# Side-chain recognition between an antibody Fv and a collagen XII-like target

The target was a collagen alpha-1(XII) chain-like protein from Clupeocephala, possibly a single domain of it.

Target sequence: CKTVVQADIVFLVDESWSVGQTSFSRVKDFISTIISSFQGMAFGTEGVRFGVTVFGDVPRMRIALTDYSSQEEVLRAVRDLPYVGGSRRMGDALQFLVDTVFSPVISRDHTPKIVVMITNGRSDDLVDAAAKAVADNGISLFAV

Starting Fv, with VH and VL each numbered sequentially: VH: QVQLVQSGAEVKKPGSSVKVSCKASGYTISTFLLHWVRQAPGQGLEWMGWISPRNGIAQYNEKFKGRVTITADKSTSTAYMELSSLRSEDTAVYYCARLEYISGYWGQGTTVTVSS VL: DIQMTQSPSSLSASVGDRVTITCKASQNVLRQLAWYQQKPGKAPKSLISSASLLQSGVPSRFSGSGSGTDFTLTISSLQPEDFATYFCQQDWYKPPTFGQGTKVEIK

A model of the two together, with the target as the first chain:
């Protein structure tokens, strides 16, 4: 028996040069730990969905919410995430959540939109407008 | 209506350069990456690079590094791809494209012929 | 660069046929695989992203599957407008690379 709870959970991960390979590997471990804690839950279209978006010079959606329907698949994909580097353009990343990650075609009605942002520094671009757009679109943003 | 409209066909001599424009309408150009892809006659597709019009940062296929420059002008909603030191093997149709996970849009293509 | 190899290079089929095209990546590209349709003299049209995500306005007879290195595009019931060349593309590694294409012709 699997518990059926619908939630869309996205990790927004800083991959700028200031993070470094060691810290990025620890971030992947942290993400894996969180996803593993959903053991016993249904994954995919009717359950929890996980995504990973990285940002540096530009945001990239490495794992889309629609990519995987099992915990094991998502965990394997997280393990394979590369560290690329770049600046830390947080404003661009926040806007990307609205425009692409939670676009109307991907989003599910009546489903919480949760973002866990993992970063260790200040943005290289302005964030105010993008942060407002995130809030206006009902996305719950948590920084760690 | 999202539209990407490219400049017209060009005939160029080896060693010269070409600059292809791509005018976006029906959306805010700064929101999405614009890609440049080419297709030689009877051949497959080859990625040349992309630009983020929001911040002006471009990335290039290393094959073209040093010969390709991609720029964007937000005020005119137009992106540009310039390819220098043209060779006969650069003869191709050049496309700009907005490629995203949910909806992709392509320009009509610009034929560039390089002949002596 | 990641090589993308499509099979077959061409095929002949009749309206109503189920058509399957495969794409093989030289390395694991997870699910960062897109499919495009191109008709002669026209720009490519985006069909599928992320291996299986159908693009806006693309008929439901198109579907994609696979992950890792082996991917499949399926047209469940071929229609006259589906005769075209189909390309796969990986976007996990830079540079993004395309398959050589599969031409679907009328029988």
């Amino acid at each position: 028996c699997k518990t059926v709870v619908q939630a869309d959970i996205v990790f927004l991960v800083d991959e700028s040069w200031s993070v470094g390979q060691t810290s990025f590997s620890r971030v992947k471990d942290f993400i894996s730990t969180i996803i593993s804690s959903f053991q016993g839950m249904a994954f995919g279209t009717e359950g929890v969905r996980f995504g990973v978006t990285v940002f540096g010079d530009v945001p990239r959606m490495r794992i889309a919410l629609t990519d995987y329907s099992s915990q094991e698949e998502v965990l394997r994909a997280v393990r394979d995430l590369p560290y690329v580097g770049g600046s830390r353009r947080m404003g661009d990343a926040l806007q990307f959540l609205v425009d692409t990650v939670f676009s109307p075609v991907i989003s599910r009605d009546h489903t919480p939109k949760i973002v866990v942002m993992i970063t260790n520094g200040r943005s290289d671009d302005l964030v105010d407008a993008a942060a407002k757009a995130v809030a206006d679109n009902g996305i719950s943003l948590f920084a760690v | 209506q999202v539209q990407l409209v490219q400049s017209g066909a060009e005939v160029k001599k080896p060693g010269s350069s070409v600059k292809v424009s791509c005018k976006a309408s029906g959306y805010t150009i700064s929101t999405f990456l614009l890609h440049w892809v080419r297709q030689a006659p009877g051949q497959g597709l080859e990625w040349m690079g992309w630009i983020s019009p929001r911040n002006g940062i471009a990335q290039y296929n290393e094959k073209f590094k040093g010969r390709v420059t991609i720029t964007a002008d937000k005020s005119t909603s137009t992106a540009y791809m310039e390819l220098s030191s043209l060779r006969s093997e650069d003869t191709a149709v050049y496309y700009c494209a907005r490629l995203e996970y949910i909806s992709g849009y392509w320009g009509q293509g610009t034929t560039v012929t390089v002949s002596s | 660069d990641i090589q993308m190899t499509q099979s077959p290079s061409s095929l002949s089929a009749s309206v109503g046929d189920r058509v399957t095209i495969t794409c093989k990546a030289s390395q694991n590209v997870l699910r960062q695989l897109a499919w495009y349709q191109q008709k002669p003299g026209k720009a490519p049209k985006s069909l599928i992203s992320s291996a299986s995500l159908l693009q806006s306005g693309v008929p439901s007879r198109f579907s994609g599957s696979g992950s890792g290195t082996d991917f499949t595009l399926t047209i469940s019931s071929l229609q006259p407008e589906d005769f075209a060349t189909y390309f796969c593309q990986q976007d996990w590694y830079k540079p993004p690379t395309f398959g050589q294409g599969t031409k679907v012709e009328i029988k």

All structures and effects on binding described here were computed, and none was tested by experiment.

## 1. VH F32H and VH N55P

In the starting design, VH F32 grazed target T100, while VH N55 hydrogen-bonded to target D92 and the D57 backbone and lay against target R89. Replacing them with histidine and proline was predicted to be very harmful. No reliable binding pose emerged, and the starting Fv remained the working design. Proline cannot donate hydrogen bonds and may have distorted CDR-H2, although the histidine could also have contributed.

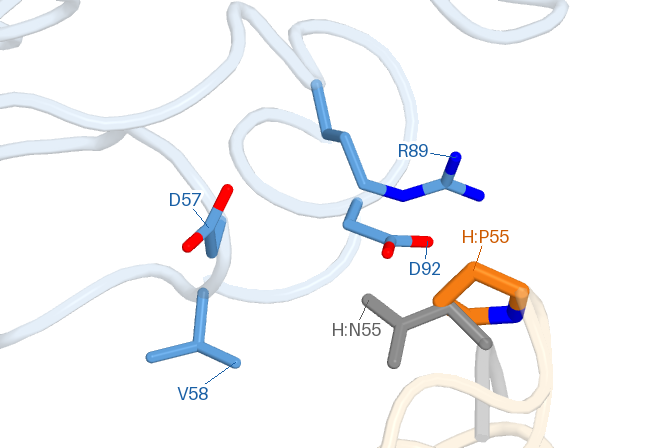
VH N55P is shown with the old side chain in gray, the new one in orange and target D57, V58, R89 and D92 in blue. Each close-up shows one of several predicted models, with close polar atoms joined by dashes; the description keeps to bonds found in a majority of the models.

## 2. VH L33P and VH L34M

Both replacements fell in CDR-H1, where VH L33 lightly touched target V58 and VH L34 had no consistent target contact. The pair was expected to hurt binding severely and was dropped. The complex could not be modeled with confidence. Since little direct contact was at stake, the proline may have acted by changing the loop's shape.

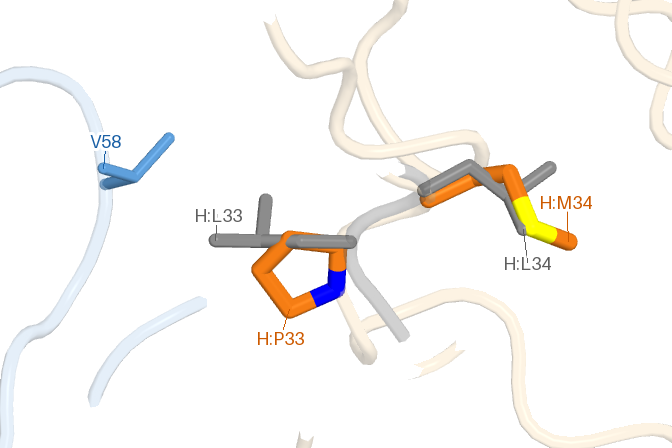
VH L33P and VH L34M are shown near target V58.

## 3. VH L33G and VL S56K

Glycine removed the VH L33 side chain that brushed target V58, and lysine replaced VL S56, which made no lasting contact. A large loss of affinity was predicted, so neither was kept. The pose was uncertain; glycine may have loosened CDR-H1, but its effect could not be separated from that of the lysine.

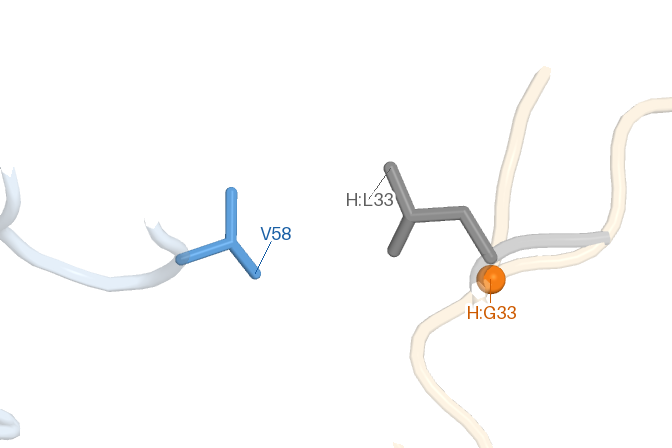
VH L33G is overlaid on the earlier pose beside target V58.

## 4. VH R54K and VL R31Y

VH R54 formed salt bridges with target D92 and D99 and rested against target Q95. VL R31 lay along target D67 and Y68, hydrogen-bonding to the D67 backbone. Exchanging both arginines was expected to reduce affinity sharply, and the working design stood. No dependable pose was found. Lysine keeps the charge, but neither replacement offers arginine's broad hydrogen-bonding guanidinium group, which may suit these acidic sites.

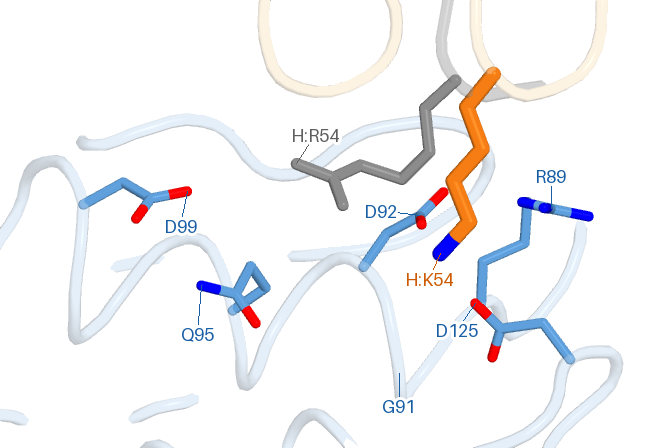
VH R54K is superimposed on the earlier pose near target R89, D92, Q95 and D99.

## 5. VH R54K and VH N55Y

This variant altered neighbors that shared target D92, VH R54 through a salt bridge and VH N55 through a hydrogen bond. It was predicted to be highly harmful and was set aside. Its contacts could not be assigned reliably. A shorter cation beside a bulky ring plausibly fitted this polar patch poorly.

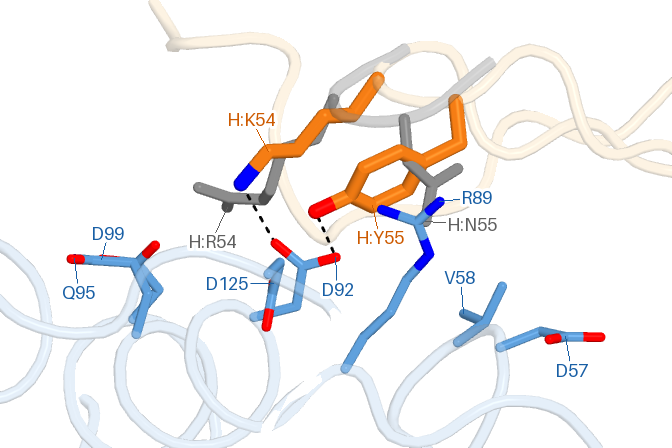
VH R54K and VH N55Y appear with target D57, R89, D92, Q95 and D99.

## 6. VH R54H and VL L30I

Histidine replaced VH R54, the partner of target D92 and D99, and isoleucine replaced VL L30, which leaned on target A77 and D80. Together they were expected to hurt greatly, and both were discarded. The Fv found no well-defined placement. Histidine, being short and mostly neutral, probably could not sustain the salt bridges, though a cost from isoleucine was also possible.

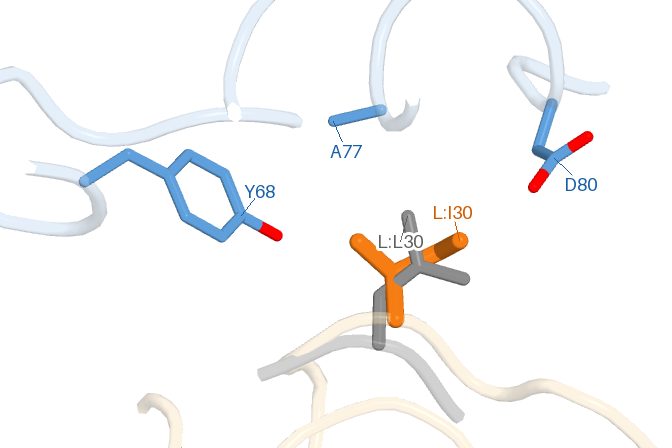
VL L30I is shown beside target Y68, A77 and D80.

## 7. VH T31S

VH T31 sat against target D99, and serine removed its methyl group while retaining the hydroxyl. The replacement was predicted to be harmless but no real gain, so threonine stayed. Serine only skimmed target D99, which suggested that close packing there contributed little.

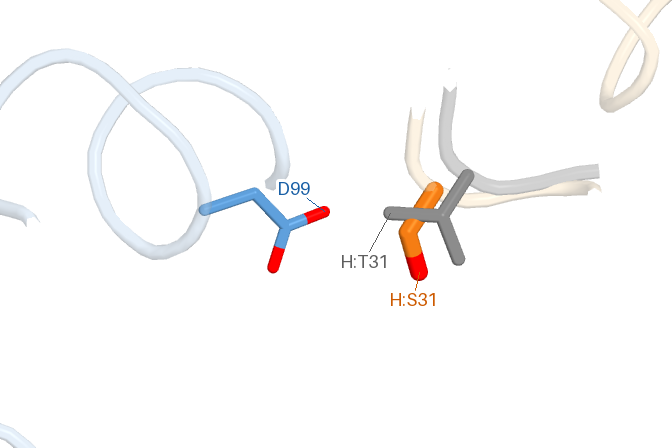
VH T31S is shown next to target D99.

## 8. VL R31F and VL W92Y

VL R31 engaged target D67 and Y68. VL W92 covered target R62, L81 and P82 and hydrogen-bonded to R62 through its own backbone. Introducing phenylalanine and tyrosine was expected to reduce affinity greatly, leaving the working design unchanged. Without a trustworthy pose the cause stayed open, but losing a positive charge beside target D67 was a plausible contributor.

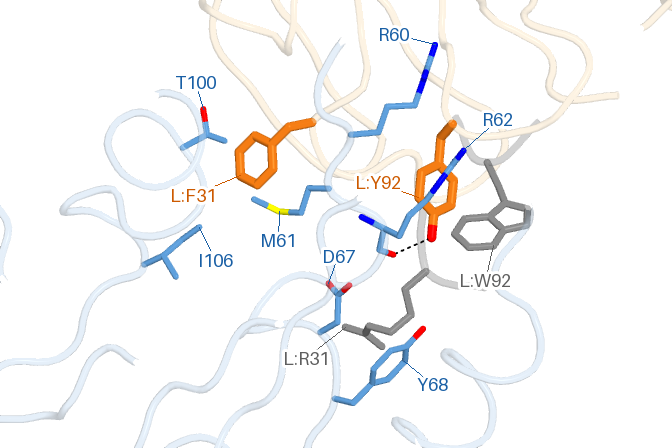
VL R31F and VL W92Y appear with target R60, M61, R62, D67 and Y68.

## 9. VH N55K and VL R31Y

Both original residues hydrogen-bonded to the target backbone, VH N55 at D57 and VL R31 at D67. Lysine and tyrosine in their places were predicted to be strongly harmful and were not adopted. No convincing complex resulted. Either bond might have been lost, and lysine would also have brought positive charge toward target R89.

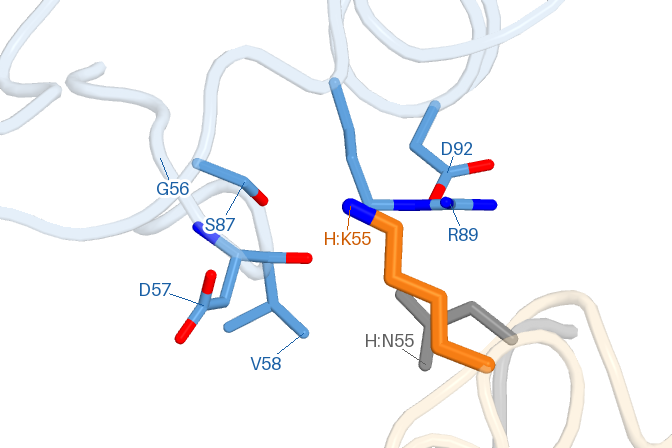
VH N55K is laid onto the earlier pose near target D57, S87, R89 and D92.

## 10. VL L30Q

VL L30, in CDR-L1, rested against A77 and D80 on a target helix. Glutamine here was expected to enhance affinity, and it entered the working design. Its amide hydrogen-bonded to target D80. A polar partner probably suited that carboxylate better than leucine's hydrocarbon had.

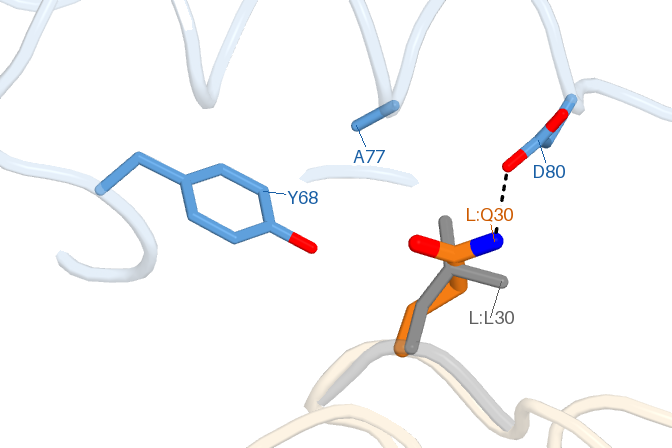
VL L30Q is shown with target Y68, A77 and D80.

## 11. VH T31Y and VH L33F

In the new working design, VH T31 contacted target D99 and VH L33 lay against target V58. Aromatic rings at both positions were expected to hurt badly and were not retained. The binding geometry was unresolved, perhaps because the larger side chains crowded CDR-H1 against the target.

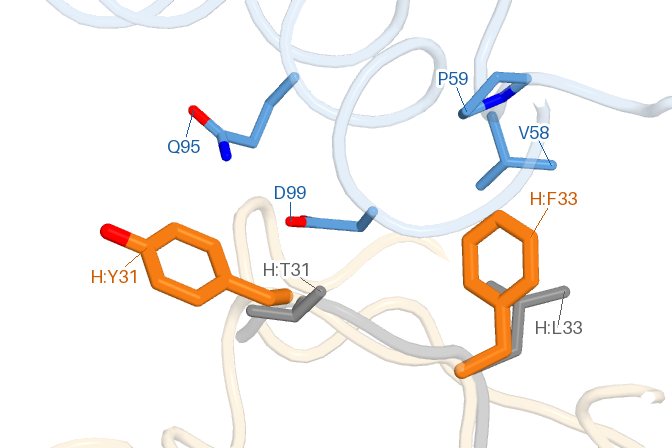
VH T31Y and VH L33F are overlaid on the earlier pose with target V58, P59, Q95 and D99.

## 12. VH I57V and VL R31T

These replacements shortened VH I57, which touched target D57, and VL R31, which reached target D67 and Y68. Predicted affinity fell steeply, and the working design was kept. No pose could be trusted. Threonine probably lacked the reach of VL R31, although that arginine was never replaced on its own.

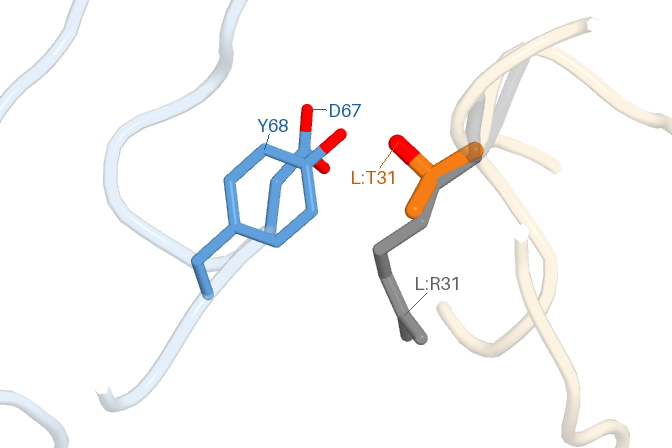
VL R31T is shown beside target D67 and Y68.

## 13. VH R54E

Glutamate reversed the charge of VH R54, which formed a salt bridge with target D92 in the working design. This replacement alone was predicted to be very harmful, so arginine remained. The model gave no secure pose. Repulsion from target D92 was a likely factor, and the earlier lysine variants hinted that arginine's shape mattered as well.

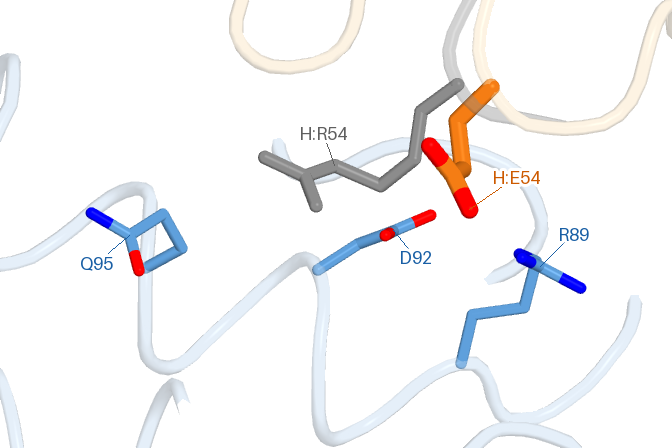
VH R54E is placed on the earlier pose near target R89, D92 and Q95.

## 14. VH Y101N

The ring of VH Y101, in CDR-H3, lay against M61 on a target strand. Asparagine was expected to reduce affinity and was not carried forward. It still touched target M61 and added a hydrogen bond to that residue's backbone, but VH N55 lost its bond to the target D57 backbone. The new bond apparently did not repay the loss of aromatic surface and the disturbance elsewhere.

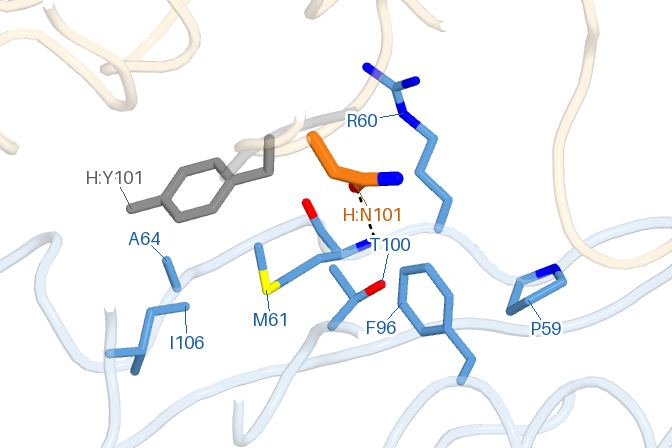
VH Y101N appears among target R60, M61, F96 and T100.

## 15. VH F32L and VL S50H

Both original residues made only glancing contact, VH F32 with target D99 and T100, and VL S50 with target D67. The pair of replacements was predicted to be helpful, and both joined the working design.

VL H50 reached target A64 and hydrogen-bonded to target D67, while VH L32 only brushed target F96 and T100. Nearby, VH T31 settled against target Q95 and F96 and traded its packing against target D99 for a hydrogen bond. VL Q32 lost its bond to the target R62 backbone. Histidine may have filled space that serine left open, and leucine may have let CDR-H1 reseat, but neither was tested alone.

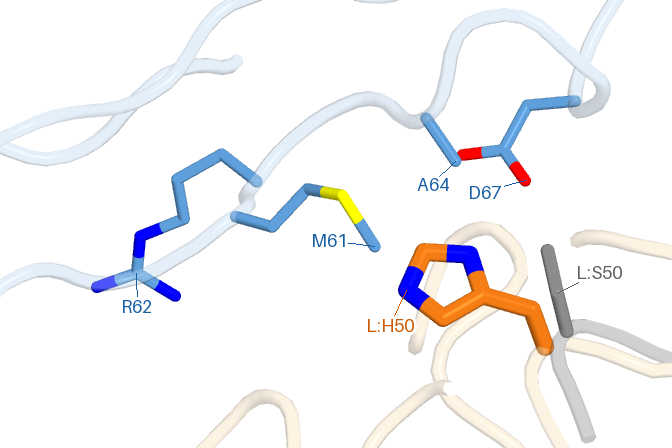
VL S50H is shown with target M61, R62, A64 and D67.

## 16. VL Q30N and VL W92F

By this stage VL Q30 hydrogen-bonded to target Y68 and D80. VL W92 lay on target R62 and P82, with its backbone bonded to R62. Trimming them to asparagine and phenylalanine was expected to help, and this variant became the working design.

VL N30 rested on target A77 and hydrogen-bonded to its backbone, while VL F92 kept the backbone bond to target R62 and the contact with P82. VL N28 took over the bond to target D80. VL Q32 gave up a bond to the target M61 backbone and instead packed against and hydrogen-bonded to target R62. The smaller side chains seemingly allowed CDR-L1 to rearrange its polar contacts, a gain attributable only to the pair.

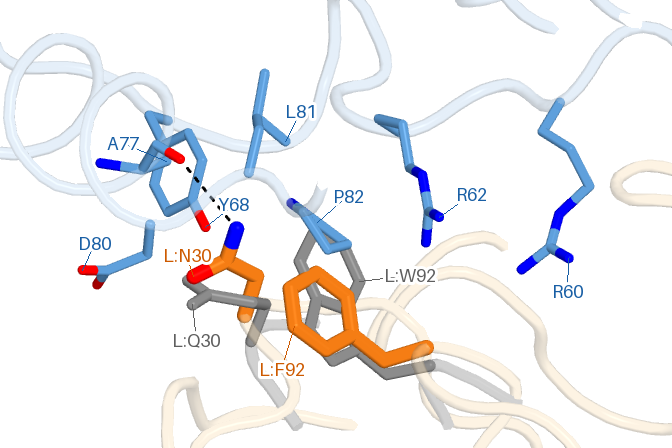
VL Q30N and VL W92F appear with target R62, Y68, A77, D80 and P82.

## 17. VH L33I and VH N55R

VH L33 contacted target V58, and VH N55 bonded to the target D57 backbone while lying against target R89. Isoleucine and arginine were expected to reduce affinity substantially, and the working design was retained. VH I33 still touched target V58, but VH R55 placed its positive charge close to target R89. VH Y101 also lost its packing and backbone hydrogen bond with target M61. Charge repulsion was a likely cause, though isoleucine's branching may have added to the shift.

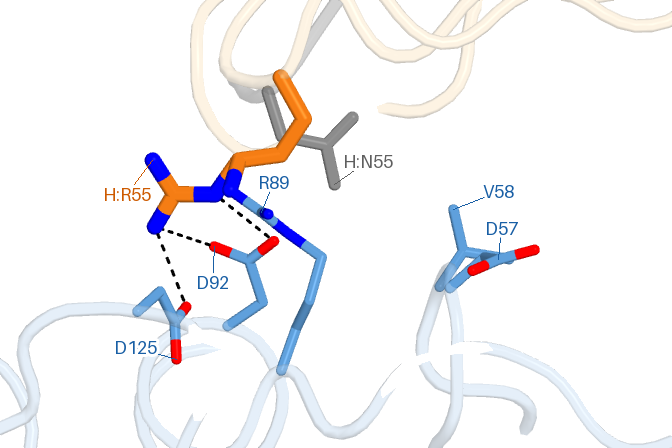
VH N55R is shown near target D57, V58, R89, D92 and D125.

## The resulting design and the target's preferences

Variant 16 was the best design overall. It differed from the start by VH F32L, VL L30N, VL S50H and VL W92F, and it was predicted to bind far better, with a confidently modeled interface.

Final Fv: VH: QVQLVQSGAEVKKPGSSVKVSCKASGYTISTLLLHWVRQAPGQGLEWMGWISPRNGIAQYNEKFKGRVTITADKSTSTAYMELSSLRSEDTAVYYCARLEYISGYWGQGTTVTVSS VL: DIQMTQSPSSLSASVGDRVTITCKASQNVNRQLAWYQQKPGKAPKSLISHASLLQSGVPSRFSGSGSGTDFTLTISSLQPEDFATYFCQQDFYKPPTFGQGTKVEIK

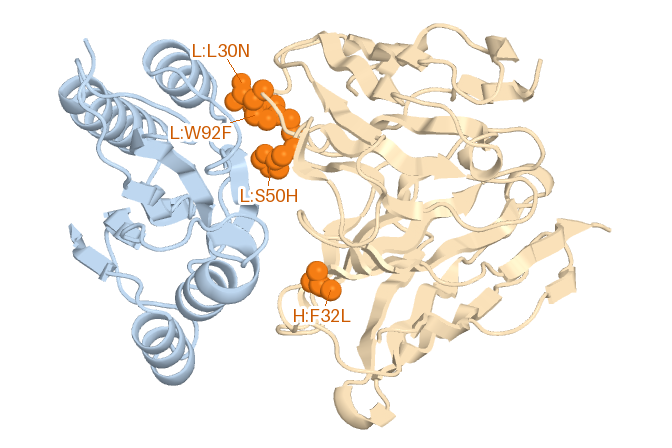
The whole final complex is shown with the target in pale blue, the binder in pale orange and the side chains that differ from the start as orange spheres.

On VH, the predictions favored keeping the polar CDR-H2 pair: an arginine at VH 54 for target D92, and a small neutral amide at VH 55 between target D57 and R89. Packing came from VH L33 and W50 on target V58, VH I57 on target D57, and VH T31 on target Q95 and F96. Tyrosine was preferred to asparagine at VH 101, where it finally contacted target M61, F96 and T100.

On VL, the predictions favored an amide at position 30 facing target A77 and D80, and the retention of VL R31, which finally formed a salt bridge with target D67. Histidine at VL 50, near target A64 and D67, and phenylalanine at VL 92, against target P82, were each supported only as part of a pair. VL Q32 and D91 supplied polar partners for target R62 and R60, respectively.

The clearest thing to avoid was a negative charge at VH 54. Paired replacements also argued, less directly, against other residues at VH 54 or VL 31, against proline, bulky or cationic residues at VH 55, and against changing the shape or flexibility of VH L33. The predicted gains came from refining VL contacts and the lightly engaged VH 32 while CDR-H2 stayed intact.